Designing a nanobody against an ester cyclase

This site on an ester cyclase from a Caldilineaceae bacterium mixes greasy side chains, which favor burial, with charged groups and loop backbone, which need water or polar partners. A binder has to accommodate both.

Target sequence: MCCIELYWAAWHGHDAQALVSLYALDGVYQDPLTDKPLKGMAIGTHACTFWEALPDLRFALTETLRADGLIAVTWTLNGVCTGMWQGVPPSGRTICLPGATHFQIVQRRIRSVQSYFDVKTLLEQLDF

Starting nanobody sequence: EVQLVESGGGLVEAGGSLRLSCVASGLTLKYVPSAWFRQVPGQEREFVSHITNLDAKTYYADSVKGRFTISRDNAKNAMYLQMNELKPDDTAVYYCAARARRSGDVRDPANQQFWGQGTQVTVSS

Folding the sequences together gives this model.
């Protein structure tokens, strides 16, 4: 399986170790909820906050564009908020959040991942 | 475990200033509406000020408008209340509070899910 297929499999399997292992040593992850680029186990810890809130979390991939080591994926994030999110009790609300992820792959390892989505939309769907 | 911990209370002369702090753990203040309330013994908790999640819009009770300023430091996960031109009528225990849901009147103490322990502010004449 290619690096990108393993990336989404790790997210859907709630496997923080597998997710982190796909990154190069200096590889980074960033999205609108992070203040700074995350490295190492901080990436896994960040993913765990999503898995806790959305135990049935799934990215429905729509389009993938590839240019050598640069990959862009559009998706819809789906799930039901049945768990705690950063201390806030579950809302029971269903989310369907459109977004995109940009990958930079070097020597079969992730150098960077940048996800894009609207935080206000996410919080409104979670009823926060 | 969610905890809100206030500090900065004390005794101050009328016309003076105090800055209250509320540090949160187990809850990220950026993502939930949070507020300051105050209480005089024998009375219900009174709304003082609130700050919205994300865009940090601020709102004030008429009795403190222009004198008090609420703010939030997302990096420290802390909320502040700068109180200027203090009056004896401002004497109370001040509580920081946060709620879990967007709905409901933020000015109503019953809509707050998390409370701090309170810090005493005493304004002498």
């Amino acid at each position: 399986m290619c690096c990108i297929e393993l990336y989404w499999a790790a997210w859907h399997g709630h496997d923080a170790q597998a997710l982190v292992s796909l990154y190069a040593l200096d590889g980074v992850y960033q999205d609108p909820l992070t203040d700074k680029p995350l490295k190492g186990m901080a990436i896994g810890t960040h993913a765990c906050t999503f898995w806790e809130a959305l135990p049935d979390l799934r990215f429905a991939l729509t389009e993938t564009l590839r240019a050598d080591g640069l990959i862009a994926v559009t998706w819809t994030l789906n799930g039901v908020c049945t768990g705690m999110w950063q201390g806030v009790p579950p809302s029971g609300r269903t989310i369907c959040l459109p977004g995109a992820t940009h990958f930079q792959i070097v020597q079969r390892r992730i150098r960077s991942v940048q996800s894009y989505f609207d935080v206000k939309t996410l919080l409104e769907q979670l009823d926060f | 475990e969610v905890q809100l911990v206030e500090s900065g209370g004390g005794l101050v002369e009328a016309g003076g200033s105090l800055r209250l702090s509320c540090v949160a753990s187990g809850l990220t203040l950026k993502y939930v509406p949070s507020a300051w309330f105050r209480q005089v013994p024998g009375q219900e908790r009174e709304f003082v000020s609130h700050i919205t999640n994300l865009d940090a819009k601020t709102y004030y009770a008429d009795s403190v408008k222009g004198r008090f300023t609420i703010s939030r430091d997302n990096a420290k996960n802390a909320m502040y209340l700068q109180m200027n031109e203090l009056k004896p009528d401002d004497t109370a225990v001040y509580y920081c509070a946060a709620r879990a849901r967007r709905s409901g009147d933020v000015r109503d103490p019953a809509n707050q899910q998390f409370w701090g322990q309170g810090t005493q502010v005493t304004v002498s004449s």

All structures and outcomes here are computed predictions, untested by experiment. Numbering is sequential along each chain and follows no antibody scheme.

Initially, the binder's CDR1 sets Tyr31 against target Leu33, Trp85, Gln86 and Leu123. CDR2 meets the target helix around Lys120, while CDR3 reaches Pro89 and the chain's end at Phe128. Each mutant is built on, and compared with, the best design so far, called the reference.

What does Lys30Arg/Pro33Arg/Gly104Leu do? Computed binding goes up, and this becomes the reference. In CDR1, Arg30 turns a glancing contact into a salt bridge with target Asp35, and Arg33 gains a hydrogen bond to target Phe128's backbone. CDR3 position 104 stays unengaged. Arginine's reach may help, but no substitution is isolated.

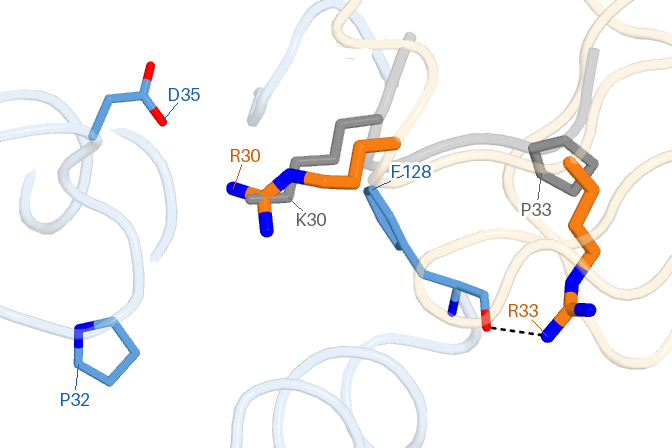
Lys30Arg/Pro33Arg near target Pro32, Asp35 and Phe128, with old side chains gray, new ones orange and target residues blue. Throughout, dashed lines are the polar contacts of just the one model drawn; some don't hold up in repeat predictions, and the text doesn't count them.

How does Asn53Tyr/Ala100Met fare? It is computed to be strongly unfavorable, with no reliable pose. CDR2 Asn53 grazes target Leu123 and Phe128 in the reference, and CDR3 Ala100 rests on Val88 and Phe128, so larger side chains may lack room.

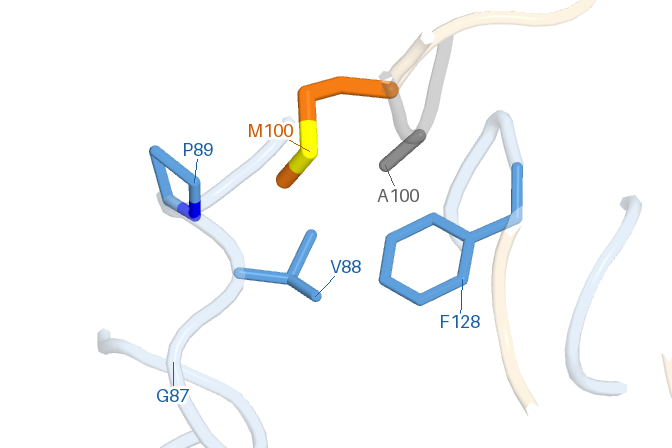
Ala100Met beside target Val88 and Phe128.

What follows from Gly26Thr/Gln112Ile? Predicted affinity is higher, and both are kept. CDR1 Thr26 lies against target Gln86, which glycine only brushes, while CDR3 position 112 makes no lasting contact. Binder Thr28 adds a backbone hydrogen bond to Gln86, suggesting a better-seated loop, although binder Arg33 and Ala100 lose their contacts.

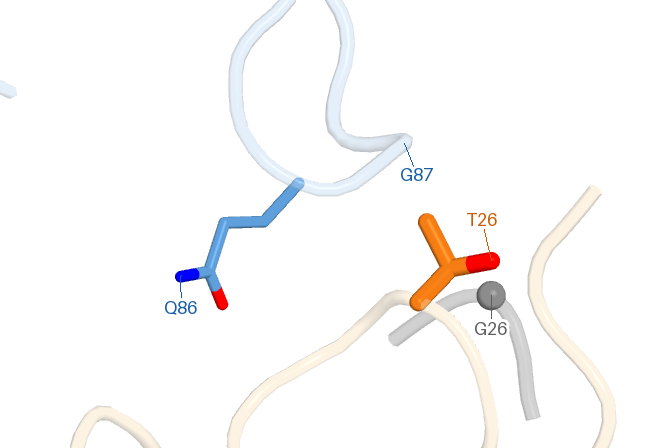
Gly26Thr beside target Gln86 and Gly87.

What about Thr28Asp/Val32Met/Arg102Tyr? The modelled interaction gets much weaker, and the pose is uncertain. In the reference, CDR1 Thr28 hydrogen-bonds to target Gln86, CDR1 Val32 touches Phe128, and CDR3 Arg102 meets Glu124. Disturbing any of these could be responsible.

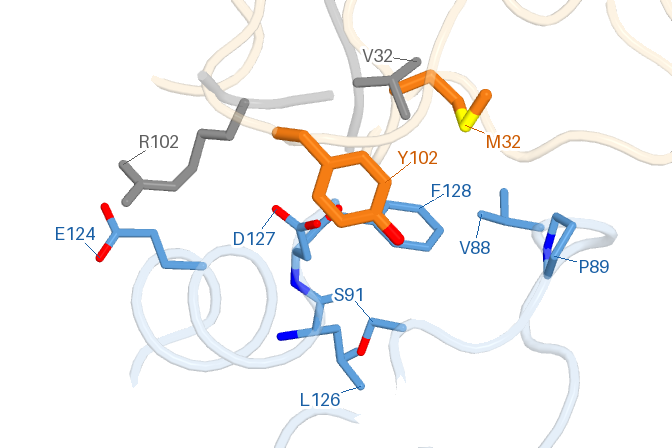
Arg102Tyr/Val32Met overlaid on the earlier pose, near target Glu124, Asp127 and Phe128.

How does Thr26Trp/Tyr31Leu/Phe114Trp compare? Computed binding goes down sharply. The pose shifts: binder Trp26 only skims target Gln86, and CDR3 residue 114 moves from target Val88 to Pro89. Binder Leu31 gains Val88 but lacks tyrosine's contacts with Leu33, Leu123 and Phe128, perhaps underfilling that hydrophobic patch.

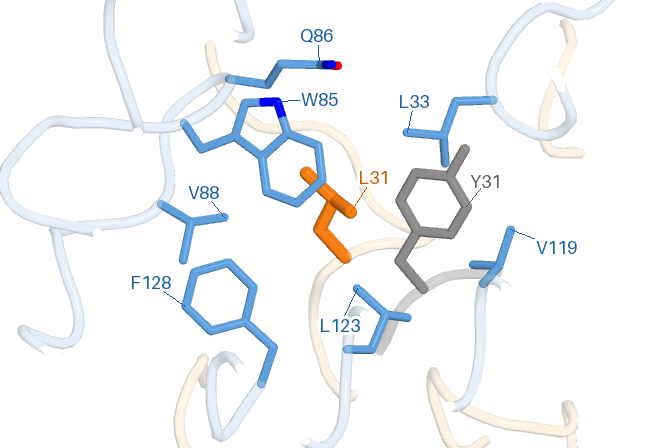
Tyr31Leu among target Leu33, Trp85 and Leu123.

What happens with Thr26Ser/Phe114Ser? Predicted affinity is much lower. Binder Ser26, lacking threonine's methyl, scarcely reaches target Gln86, and Ser114 gives up the ring's contact with target Val88. Lost nonpolar packing is a plausible cause.

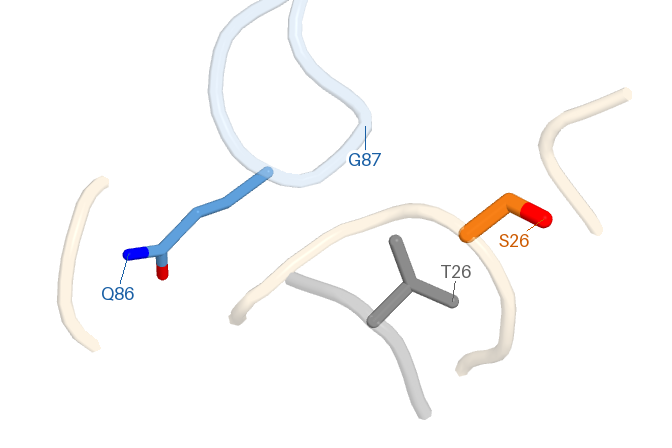
Thr26Ser beside target Gln86 and Gly87.

Where does Leu27Trp/Arg101Met lead? The pair is computed to be highly unfavorable, and the binder cannot be placed reliably. The reference has CDR1 Leu27 against target Phe128 and CDR3 Arg101 salt-bridged to Asp127. Methionine cannot supply that charge, and tryptophan may crowd its loop.

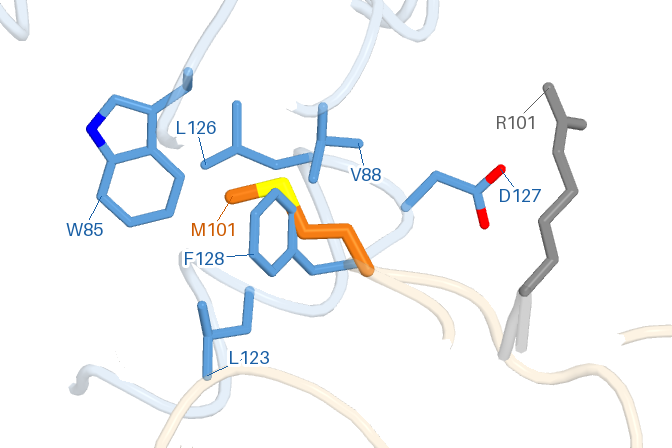
Arg101Met overlaid on the earlier pose, near target Asp127 and Phe128.

What is the effect of Leu54Phe/Phe114Gly? The modelled interaction gets weaker. CDR2 Phe54 exchanges target Lys120 for Leu33 while keeping Val119 and Leu123, and binder Gly114 loses target Val88. The pose shifts and binder Thr26 leaves Gln86, possibly because a supporting contact is gone.

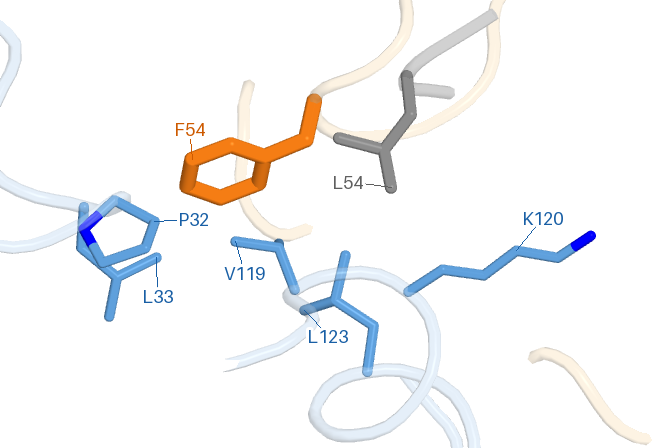
Leu54Phe near target Leu33, Val119, Lys120 and Leu123.

How does Val32His/Arg102His turn out? Predicted affinity is far lower. Binder His32 still touches target Phe128, and His102 adds backbone hydrogen bonds with Asp127 and Phe128. However, binder Tyr31 loses target Trp85 and Phe128, and binder Phe114 loses Val88. The new polar contacts apparently cannot offset the lost packing.

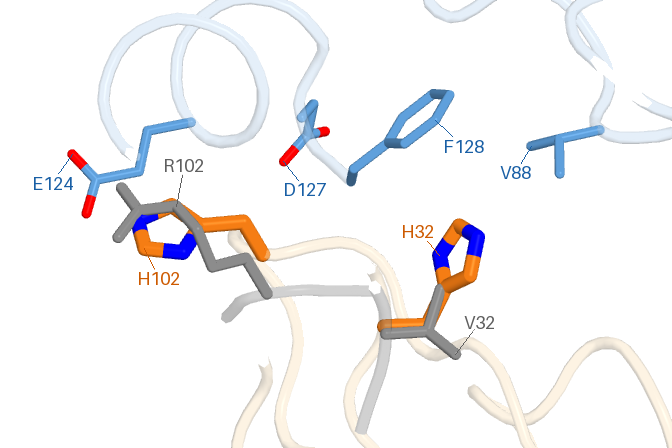
Arg102His/Val32His near target Glu124, Asp127 and Phe128.

What does Thr28Ile/Tyr31Val bring? Computed binding goes down steeply. Binder Ile28, having no hydroxyl, trades hydrogen bonds with target Gln86 for contact with Val88. Binder Val31 retains only Phe128 among tyrosine's partners, probably being too short to span the patch.

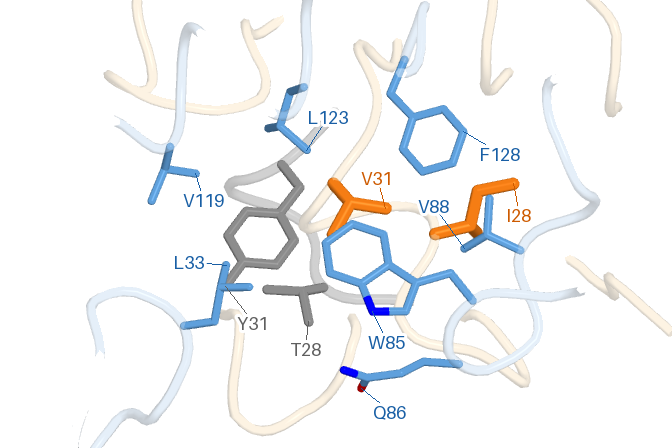
Tyr31Val/Thr28Ile near target Gln86, Val88 and Phe128.

And Thr26His/Tyr31Leu/Val32Tyr? This mutant is computed to be unfavorable. Binder Tyr32 keeps target Phe128 and adds hydrogen bonds to Trp85 and Gln86, but binder Leu31 loses all of these partners. The binder's His26 disengages and its Thr28 stops bonding to Gln86, so the compensation seems incomplete.

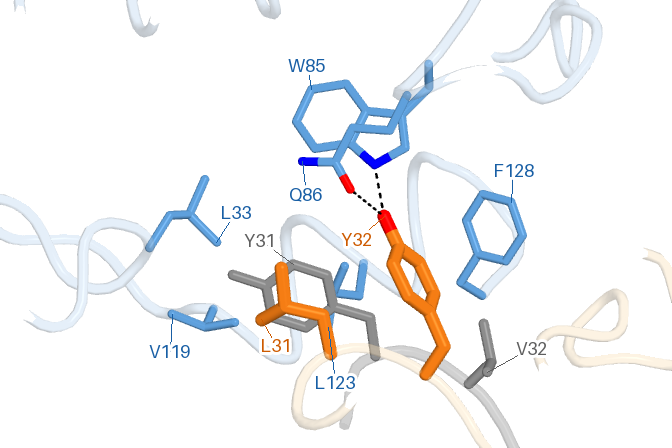
Tyr31Leu/Val32Tyr near target Trp85, Gln86 and Phe128.

What comes of Val32Phe/Arg102Phe? Predicted affinity is lower. Binder Phe32 extends beyond target Phe128 to Trp85 and Val88, and Phe102 gains backbone hydrogen bonds with Asp127 and Phe128. Binder Tyr31 loses Gln86 and Phe128, suggesting that the neighboring rings compete for space.

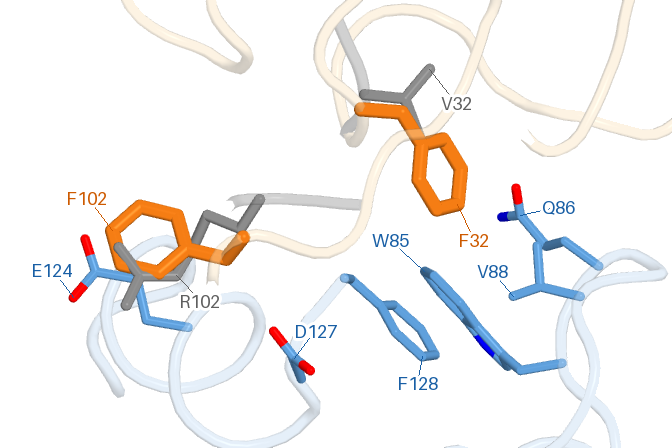
Arg102Phe/Val32Phe near target Trp85, Asp127 and Phe128.

How does Arg30Lys/Tyr31Phe perform? Computed binding goes down. Binder Lys30 preserves the salt bridge to target Asp35, and Phe31 keeps tyrosine's partners except Phe128. In CDR3, Arg99 loses contacts while Ala100 gains some. These exchanges do not clearly explain the decline.

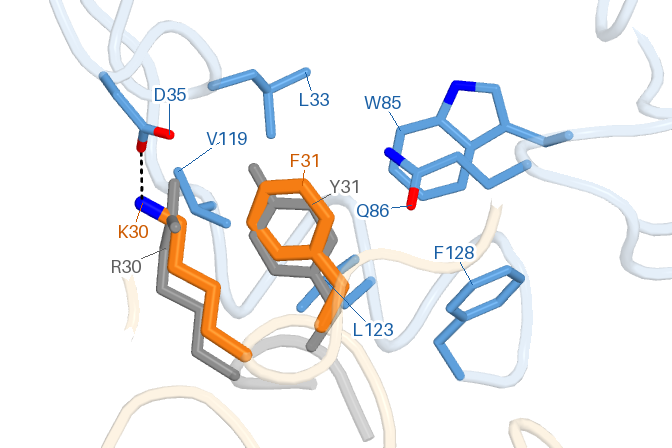
Tyr31Phe/Arg30Lys near target Leu33, Asp35 and Trp85.

What results from Lys57Asp/Arg99Leu? The modelled interaction gets stronger, making this the reference. CDR2 position 57 has no stable contact either way, and CDR3 Leu99 drops arginine's contacts with target Val88 and Asp127. Binder Ala100 regains Val88 and Phe128, and Arg102 pairs backbones with Asp127. Similar changes accompany the previous mutant, so contacts alone leave the gain unexplained.

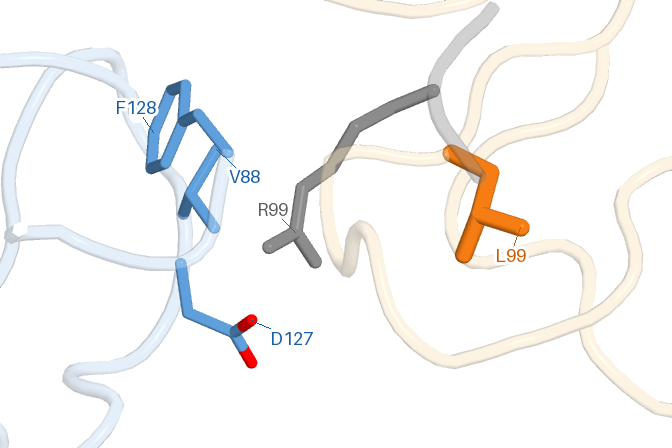
Arg99Leu near target Val88, Asp127 and Phe128.

What about Leu54Val/Phe114Ser? It is computed to be very unfavorable. Binder Val54 still meets target Lys120 and Leu123, whereas Ser114 loses target Val88 and binder Val32 leaves Phe128. The missing ring is the likelier cause, though it is not tested alone.

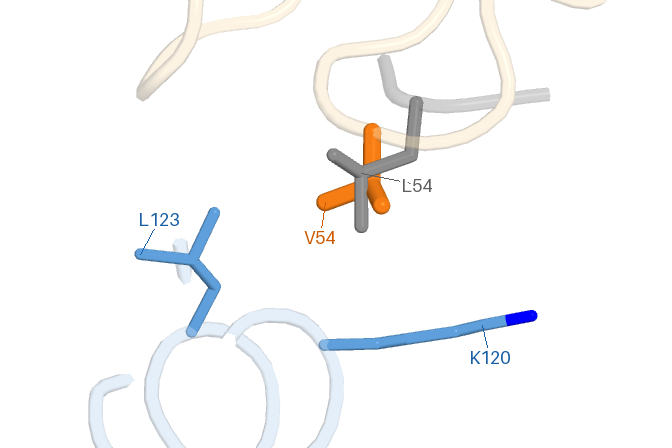
Leu54Val beside target Lys120 and Leu123.

How does Leu27Gly/Leu54Ser/Arg102Lys fare? Predicted affinity is much lower. Binder Lys102 gains a salt bridge with target Glu124 but loses Phe128, and binder Ser54 loses Leu123. CDR1 position 27 remains marginal, yet neighboring Thr28 rearranges its bonding to target Gln86. Reduced hydrophobic cover and a looser loop may both contribute.

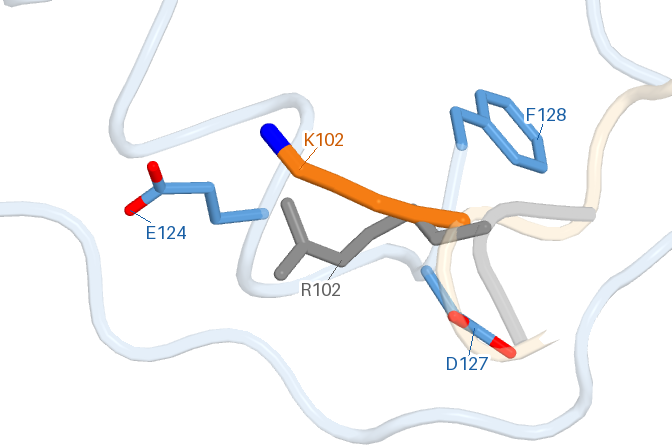
Arg102Lys beside target Glu124, Asp127 and Phe128.

What does Leu27Tyr/Tyr31Asn do? The modelled interaction gets far weaker, leaving no dependable pose. In the reference, binder Leu27 only brushes target Gln86 and Val88, while Tyr31 covers the patch around Trp85. Small, polar asparagine is probably a poor replacement for that ring.

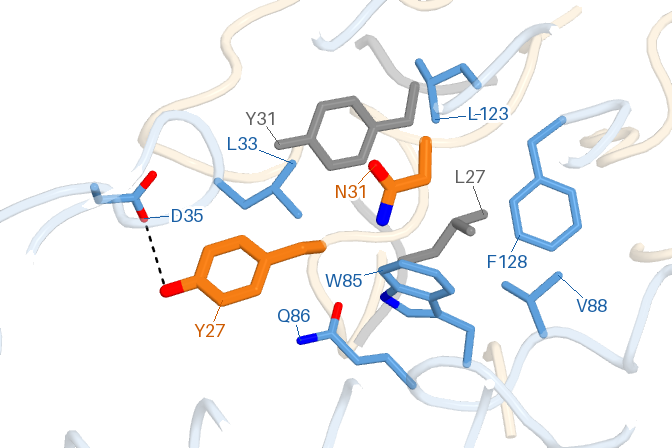
Tyr31Asn/Leu27Tyr near target Trp85, Gln86 and Val88.

What happens with Tyr31Asp/Asp55Leu? Computed binding goes down greatly, and no trustworthy pose emerges. CDR2 Asp55 hardly reaches target Lys120 in the reference. The larger cost may be placing a charge where binder Tyr31 meets target Leu33, Trp85 and Leu123.

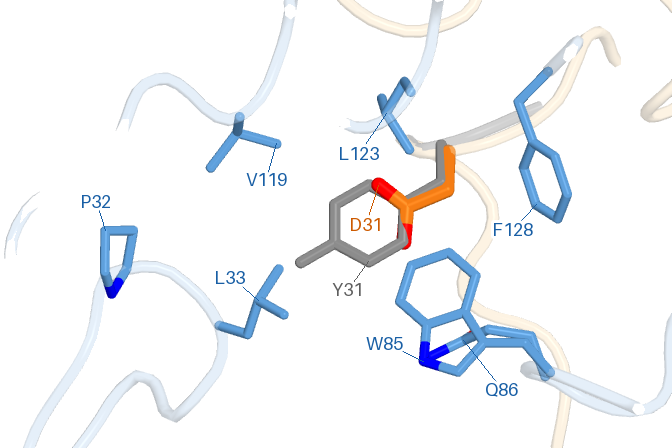
Tyr31Asp overlaid on the earlier pose, near target Leu33, Trp85 and Leu123.

The best design overall carries Gly26Thr/Lys30Arg/Pro33Arg/Lys57Asp/Arg99Leu/Gly104Leu/Gln112Ile. Its predicted affinity is far higher than the starting nanobody's, and its interface is modelled with confidence.

Final sequence: EVQLVESGGGLVEAGGSLRLSCVASTLTLRYVRSAWFRQVPGQEREFVSHITNLDADTYYADSVKGRFTISRDNAKNAMYLQMNELKPDDTAVYYCAALARRSLDVRDPANIQFWGQGTQVTVSS

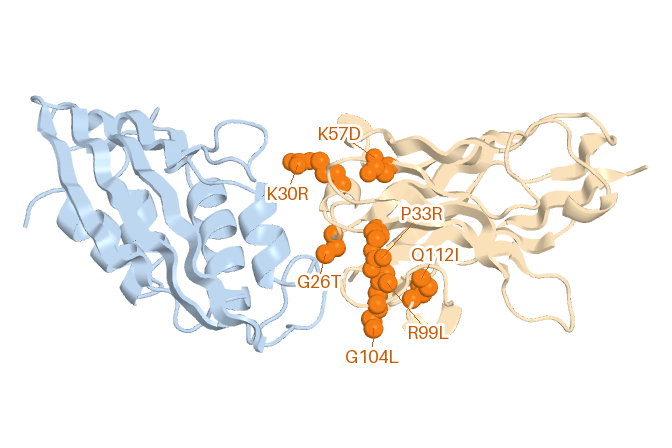
The whole final complex, with the target pale blue, the binder pale orange and side chains that differ from the start as orange spheres.

The predictions favor a binder that covers the target's hydrophobic surface with closely fitted side chains. Aromatic Tyr31 spans target Leu33, Trp85, Gln86 and Leu123, and every mutant replacing it fares worse. Compact Val32 and Ala100 sit on target Phe128, aliphatic Leu54 on target Lys120 and Leu123, and the Phe114 ring on target Val88. For the polar parts, the models prefer threonines at binder positions 26 and 28 beside target Gln86, and arginines at 101 and 102 facing the target's acidic Asp127 and Glu124.

Because every mutant combines substitutions, these preferences are inferences. The predictions argue against shrinking or charging binder position 31, removing the ring at 114, enlarging 32 or 100, and gaining hydrogen bonds at the expense of existing hydrophobic packing.